Nanobody variants against a PTS EIIA type-2 domain-containing protein

The target is a PTS EIIA type-2 domain-containing protein from Akkermansia.

Target sequence: MENQKPSEDPVADNLQIHVRTFQPSTTQAQALETLTDSMAEVLDDRQLRHIKNAVLLREETQTTYLDHGLAVPHGRTSALDSMQVTVGISPEGVLWPDDSRNAHLIVMLGVPAAMVTGYLTTMQKLLRWHKNAPLGPNGEWTGDEASLLASLQQALQ

Starting nanobody, numbered sequentially along the chain: QLQLVESGGGLVQAGGSLRLSCTASGFGYHAGWFRQGPGKEREFVASISSSGTSTYYADSVKGRFTISRDNAKNTLYLQMNSLKSEDTAVYYCATGPGDSTESYQAIFYDYWGKGTRVTVSS

Co-folded model of the target and the binder:
């Protein structure tokens, strides 16, 4: 067996994070599509198609609902050149059907297939951030979009 | 697409032993076993680093289970000894990119098998 990625991949400095608030009654499928569509600012149609498929396949393999209102849908694909982070706030919650639980924060990661250390580091930082975040009793973000963006940018740098 | 296939499950008496295997078209860097008992959530059992030199175990299985891998054969193993009724579950193998110090968390495993059933009779 050959070890393909033993060394550090660069963690993205100045990671661009896009935040939006979902409308009431948004479904999981709609949330995933909206968050991948948000990447269109920097991705072409082929790249978008690949990341949408990767995210859907990953979710079918094992739920990305974590705990306390957080879901981290993600996909790895060779079509991407840099990590993409898009975030949804849902005050009412988006039902994650397989878990029978609502996600109030949905942090999507689009990951270049060759990026290993950066991906793992970003996920670890996100989990630590979530444990200390100022959340409501169901995991709702208690601030606005700007405050979430600032908090995540600081945590994921 | 990467496919992981578990085998070796079955019915065994308490106190007995069973060896699970998981074959793949290719393993990622870290690999592990998870299980889901009746009416319970999926839980971590054991993981092993890409080189096979670092292993981690859930407290409930330490000293009884041994994880190993044969990288030349793309095969992951779980030797289960001193089995108890509470070990009854569907066992899943999984793998993910890179090695992680948080390999007990399912989110770090991006590829999963369909599972093999283990039943431990009293």
């Amino acid at each position: 067996m050959e070890n393909q990625k033993p060394s550090e991949d660069p963690v993205a400095d100045n990671l661009q994070i896009h935040v939006r608030t979902f409308q009431p009654s948004t479904t999981q499928a709609q949330a995933l599509e909206t968050l991948t569509d948000s990447m269109a600012e920097v991705l072409d149609d082929r790249q978008l198609r690949h990341i949408k498929n990767a995210v859907l396949l990953r979710e079918e393999t094992q739920t990305t609902y974590l705990d306390h209102g957080l879901a981290v849908p993600h996909g790895r694909t060779s079509a991407l050149d840099s990590m993409q982070v898009t975030v949804g706030i849902s005050p009412e919650g988006v039902l994650w059907p397989d878990d029978s639980r609502n996600a109030h924060l949905i942090v999507m990661l689009g990951v270049p297939a060759a990026m290993v250390t950066g991906y793992l580091t970003t996920m670890q930082k996100l989990l630590r951030w979530h444990k200390n975040a100022p959340l409501g009793p169901n995991g709702e973000w208690t601030g606005d979009e700007a405050s979430l963006l600032a908090s995540l940018q600081q945590a994921l740098q | 697409q990467l496919q992981l296939v578990e085998s070796g499950g079955g019915l065994v008496q308490a106190g007995g032993s069973l060896r699970l295997s998981c074959t793949a078209s290719g393993f990622g860097y870290h690999a592990g076993w998870f299980r889901q008992g009746p009416g319970k959530e999926r839980e971590f059992v054991a993981s092993i680093s890409s080189s096979g030199t670092s292993t981690y175990y859930a407290d409930s299985v330490k000293g009884r289970f041994t994880i190993s891998r044969d990288n030349a054969k793309n095969t992951l193993y779980l030797q289960m000894n001193s089995l108890k009724s509470e070990d009854t579950a569907v066992y899943y193998c999984a793998t993910g990119p890179g090695d992680s110090t948080e390999s007990y968390q399912a989110i770090f495993y991006d590829y999963w098998g369909k599972g093999t059933r283990v039943t431990v009779s009293s």

All structures here are predicted, and the binding outcomes are computed from them rather than measured.

Trial 1. Y109D replaces a tyrosine in the binder's CDR3 loop whose backbone hydrogen-bonds to Arg58, on a target helix. If tested, this edit should come out far behind the starting design, which remains the incumbent. The variant has no reliable pose on the target. Aspartate offers the same backbone atoms, so the tyrosine side chain probably matters indirectly, perhaps by holding the loop in shape.

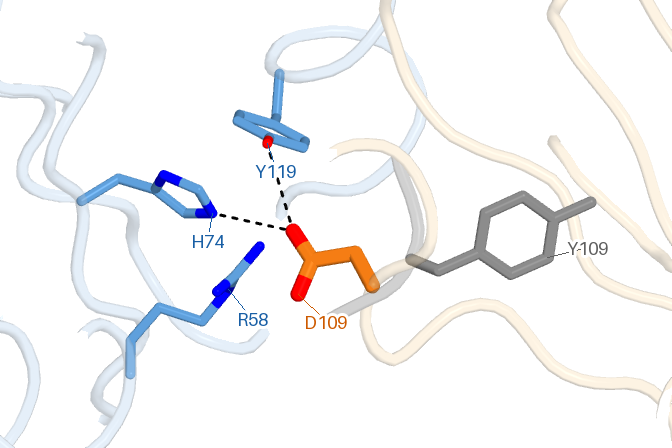
Y109D, with the old side chain in gray, the new one in orange, and target Arg58, His74 and Tyr119 in blue. These views use one predicted model apiece and draw its polar contacts as dashes; the text goes by what most predictions agree on, which may be fewer bonds.

Trial 2. I107A shortens a CDR3 side chain that rests against target Thr64, Leu66, His74 and Met123. The variant is predicted to associate with the target far less readily than the incumbent and is set aside. No dependable binding arrangement emerges. Alanine's lone methyl group is likely too small to cover the partly hydrophobic patch that isoleucine occupies.

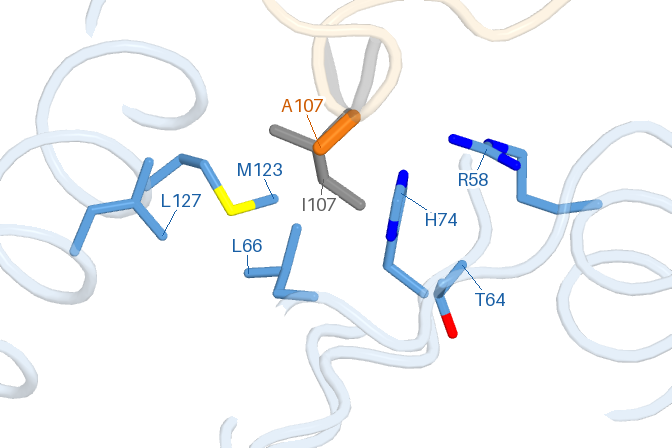
I107A overlaid on the incumbent's pose, with target residues including Thr64, Leu66, His74 and Met123.

Trial 3. Q105I changes a CDR3 glutamine that only grazes Leu127, on a target helix. With this edit, the binder is expected to bind more strongly, and the variant becomes the incumbent. Ile105 now packs against that leucine. A branched hydrocarbon probably suits this nonpolar neighbor better than a polar amide does.

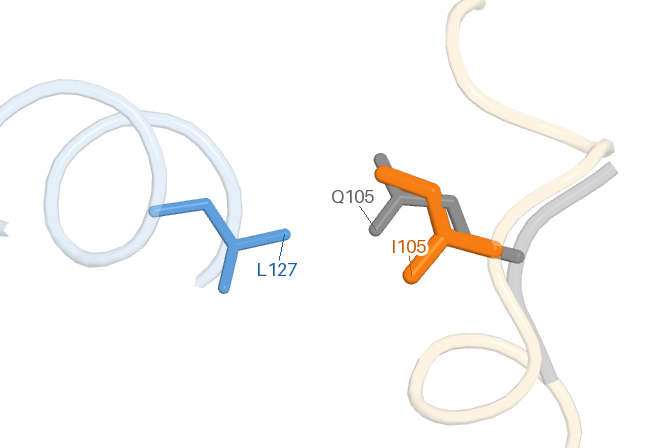
Q105I beside target Leu127.

Trial 4. D110N removes the charge from a CDR3 aspartate that lies against target Arg58, forms a salt bridge with it, and hydrogen-bonds to target His74 and Tyr119. With the incumbent as the baseline, the edit sharply lowers predicted affinity and is not kept. The binder can no longer be placed with confidence. Asparagine is nearly the same size, which suggests that the charged carboxylate is what this site needs.

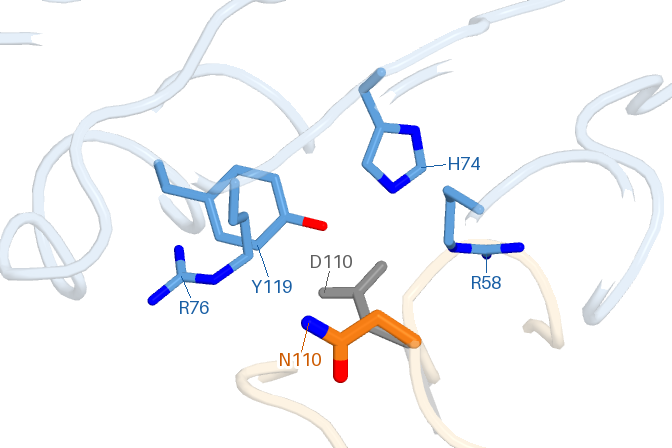
D110N overlaid on the incumbent's pose, with target Arg58, His74, Arg76 and Tyr119.

Trial 5. S100T adds a methyl group to a CDR3 serine in marginal contact with Gln124, on a target helix. The variant shows improved binding in the prediction and takes over as the incumbent, carrying Q105I with it. Thr100 makes a hydrogen bond to target Gln124. Both serine and threonine have a hydroxyl, so the branching may help by holding the residue in a suitable orientation.

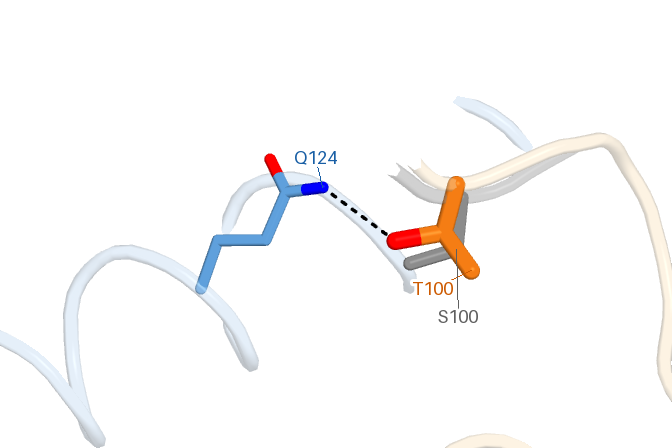
S100T beside target Gln124.

Trial 6. P97D puts an acid near the start of CDR3, where proline nestles against target Arg76, Val116 and Tyr119. In a test, it should fall well behind the incumbent, so proline stays. Asp97 forms a salt bridge with target Arg76 but gives up the packing against Val116 and Tyr119. The new charge pair apparently cannot make up for the ring's nonpolar surface and rigidity.

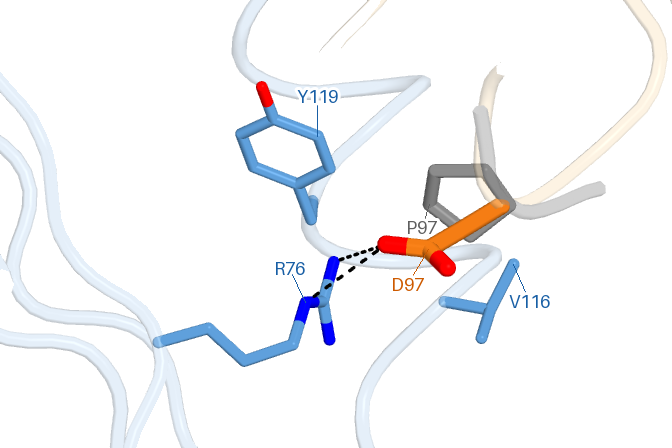
P97D with target Arg76, Val116 and Tyr119.

Trial 7. D110I swaps in a hydrocarbon for the aspartate that, in the incumbent, pairs with target Arg58, hydrogen-bonds to His74 and Tyr119, and leans on both Arg58 and Tyr119. The modelled variant associates much less readily than the incumbent and is dropped. It finds no convincing pose. Isoleucine's side chain can supply neither a charge nor a hydrogen bond, which likely leaves these polar target groups without a partner.

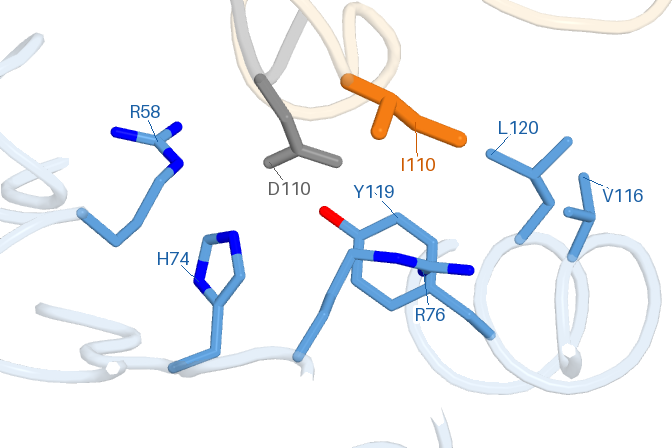
D110I with target residues including Arg58, His74, Arg76 and Tyr119.

Trial 8. P97Q places a flexible, neutral amide where the binder's proline meets target Arg76, on a strand, and Val116 and Tyr119, on a helix. Edited this way, the binder is predicted to bind far less strongly, and the incumbent stands. Gln97 still lies against target Arg76 and Val116 but loses Tyr119. Since aspartate loses that contact too, proline's compact shape or its restraint on the backbone seems to be the important feature.

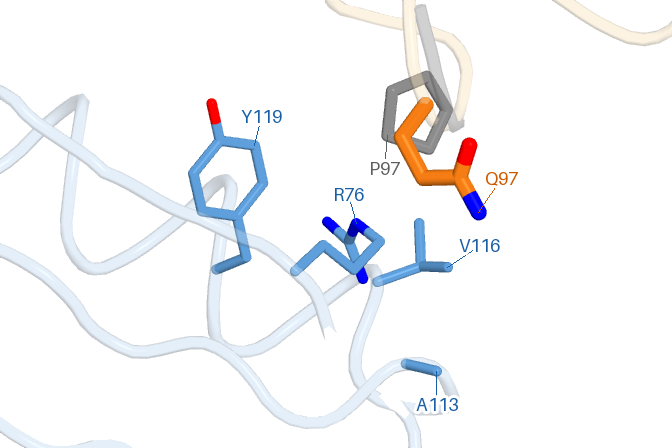
P97Q with target Arg76, Ala113, Val116 and Tyr119.

Trial 9. Y109W enlarges the binder's aromatic residue whose backbone bonds to target Arg58. Relative to the incumbent, computed affinity drops steeply, and the edit is discarded. The pose shifts, leaving Trp109 only brushing Arg58. The binder also loses the salt bridge from its Glu41 to target Arg101, the hydrogen bond from its Arg42 to target Gln62, and the packing of its Ile105 against target Leu127. An aromatic ring alone appears insufficient, and the bulkier indole may disturb how the loop sits.

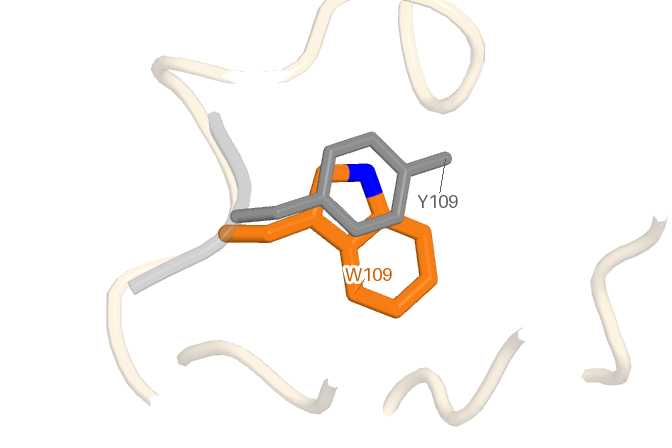
Y109W, with no target residue near enough to be drawn.

Trial 10. D110N is now made on an incumbent that includes Thr100, where Asp110 still bonds to target Arg58, His74 and Tyr119. The variant shows greatly reduced predicted binding and is not carried forward. Asn110 retains only the hydrogen bond to target Tyr119, and binder Arg42 loses its bond to target Gln62. Together with the earlier edits here, this points to a need for negative charge opposite the target's Arg58.

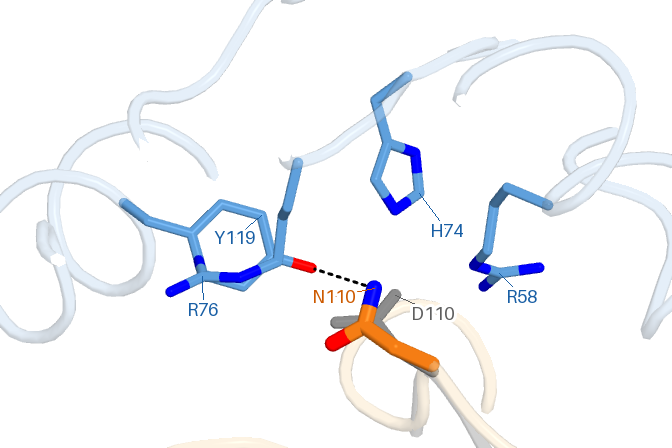
D110N with target Arg58, His74, Arg76 and Tyr119.

Trial 11. A106E introduces a longer, acidic side chain at a CDR3 alanine that scarcely reaches target Arg58. If tested, it is expected to trail the incumbent by a wide margin, so alanine is retained. Glu106 makes only a glancing contact with target Gln62 and no salt bridge, while binder Asp110 loses its hydrogen bond to target Tyr119. The added bulk or charge may unsettle that nearby polar network.

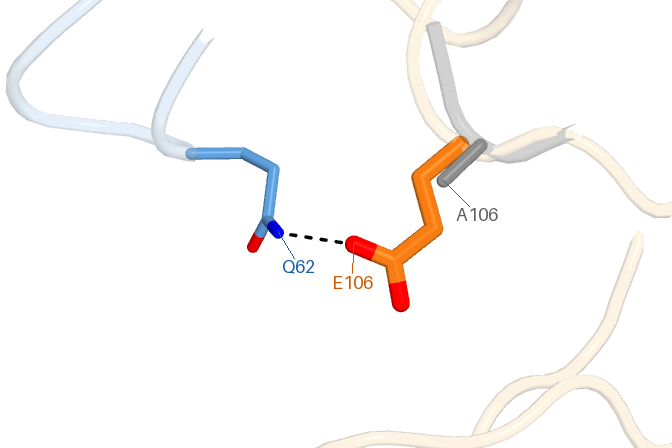
A106E beside target Gln62.

Trial 12. G98E adds a side chain to a CDR3 glycine in faint contact with target Val116 and Leu120. The variant is computed to associate far less readily than the incumbent and is set aside. Glu98 packs against both residues and hydrogen-bonds to target Thr117, but binder Pro97 loses its packing with target Arg76, as does binder Asp110 with target Arg58. Making room for glutamate probably distorts the loop at a cost greater than the new contacts repay.

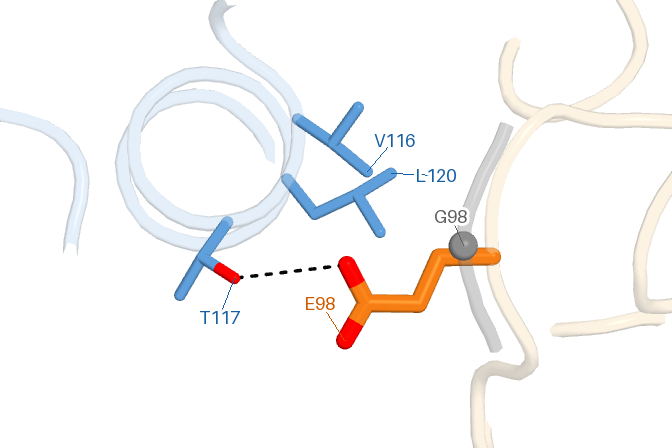
G98E with target Val116, Thr117 and Leu120.

Trial 13. Y109E substitutes a flexible acid for the tyrosine whose main chain hydrogen-bonds to target Arg58. With this edit, the binder is expected to hold the target much more weakly, and the incumbent is unchanged. No trustworthy pose results. Two acids and a larger aromatic all fare poorly here, suggesting that tyrosine's particular shape supports the loop, although its target contacts alone do not explain this.

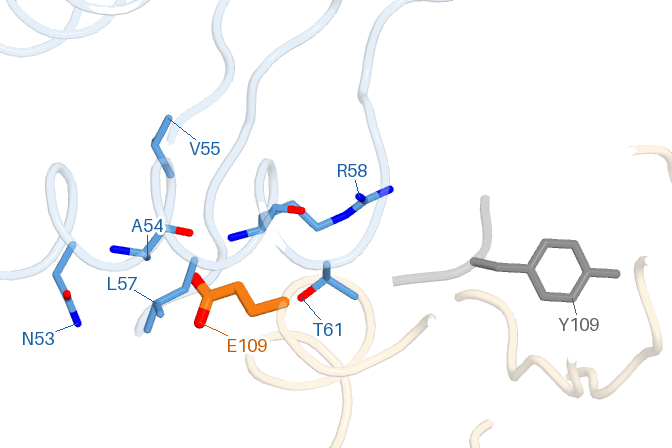
Y109E overlaid on the incumbent's pose, with target residues including Ala54, Leu57, Arg58 and Thr61.

Trial 14. H30Q changes a histidine in the binder's CDR1 that has no consistent contact with the target. Against the incumbent baseline, the edit raises predicted affinity, and it joins Q105I and S100T in the new incumbent. Gln30 makes no lasting contact either, but binder Thr100 now rests against target Leu120. The benefit may come from an indirect adjustment of CDR3, though the contacts do not show how.

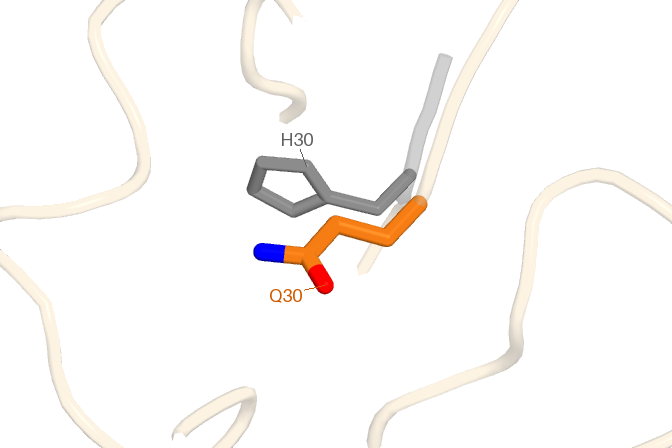
H30Q, with no target residue within drawing range.

Trial 15. I107V trims one carbon from the isoleucine seated against target Thr64, Leu66, His74 and Met123. The variant shows much weaker modelled binding than the incumbent and is not kept. Val107 still meets the target's loop residues Thr64 and Leu66 but loses His74 and Met123, and binder Glu102 stops packing against target Gln124. As with alanine, the side chain seems too short to span the patch.

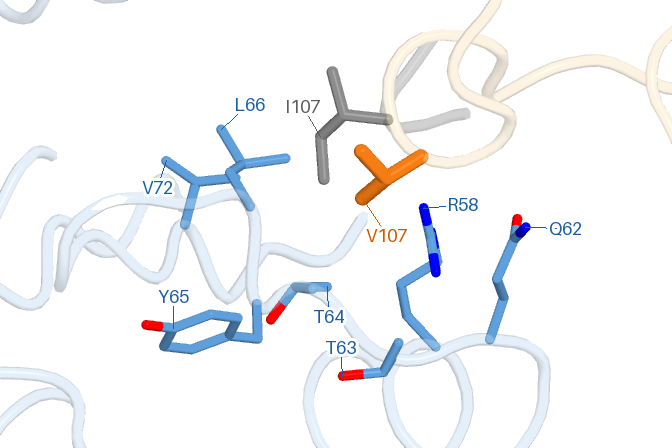
I107V with target residues including Thr64, Leu66 and Val72.

The best design overall carries H30Q, S100T and Q105I. It has a confidently modelled interface and is predicted to bind far better than the start.

Final sequence: QLQLVESGGGLVQAGGSLRLSCTASGFGYQAGWFRQGPGKEREFVASISSSGTSTYYADSVKGRFTISRDNAKNTLYLQMNSLKSEDTAVYYCATGPGDTTESYIAIFYDYWGKGTRVTVSS

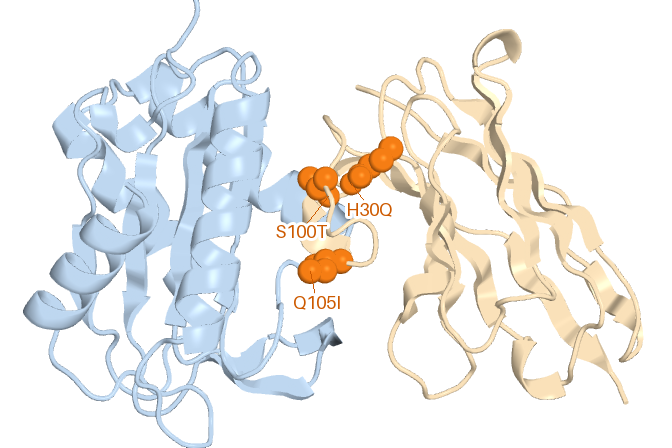
The whole final complex, with the target in pale blue, the binder in pale orange, and the H30Q, S100T and Q105I side chains as orange spheres.

The predictions favor a binder that engages this target mainly through CDR3. Position 110 calls for aspartate, whose carboxylate serves target Arg58, His74 and Tyr119. Position 107 needs a hydrophobic side chain with isoleucine's reach, extending from target Thr64 and Leu66 to His74 and Met123. Proline is preferred at 97, against target Arg76, Val116 and Tyr119, and tyrosine at 109, even though its bond to the target comes from the backbone.

Around this core, the predictions favor nonpolar isoleucine at 105 against target Leu127, threonine at 100 near target Leu120 and Gln124, and glutamine at 30, outside the contact surface. In the final model, binder Phe108 also covers target Met123, Gln124 and Leu127, binder Trp112 lies against target Thr61 and Gln62, and binder Glu41 and Glu102 bond to target Arg101 and Gln124, respectively. No trial probes those binder positions.

The changes to avoid are removing the charge at 110, shortening 107, putting an acid or tryptophan at 109, trading Pro97 for a polar residue, and placing glutamate at the small residues Gly98 and Ala106. In these predictions, a new salt bridge or hydrogen bond does not pay when it displaces existing packing.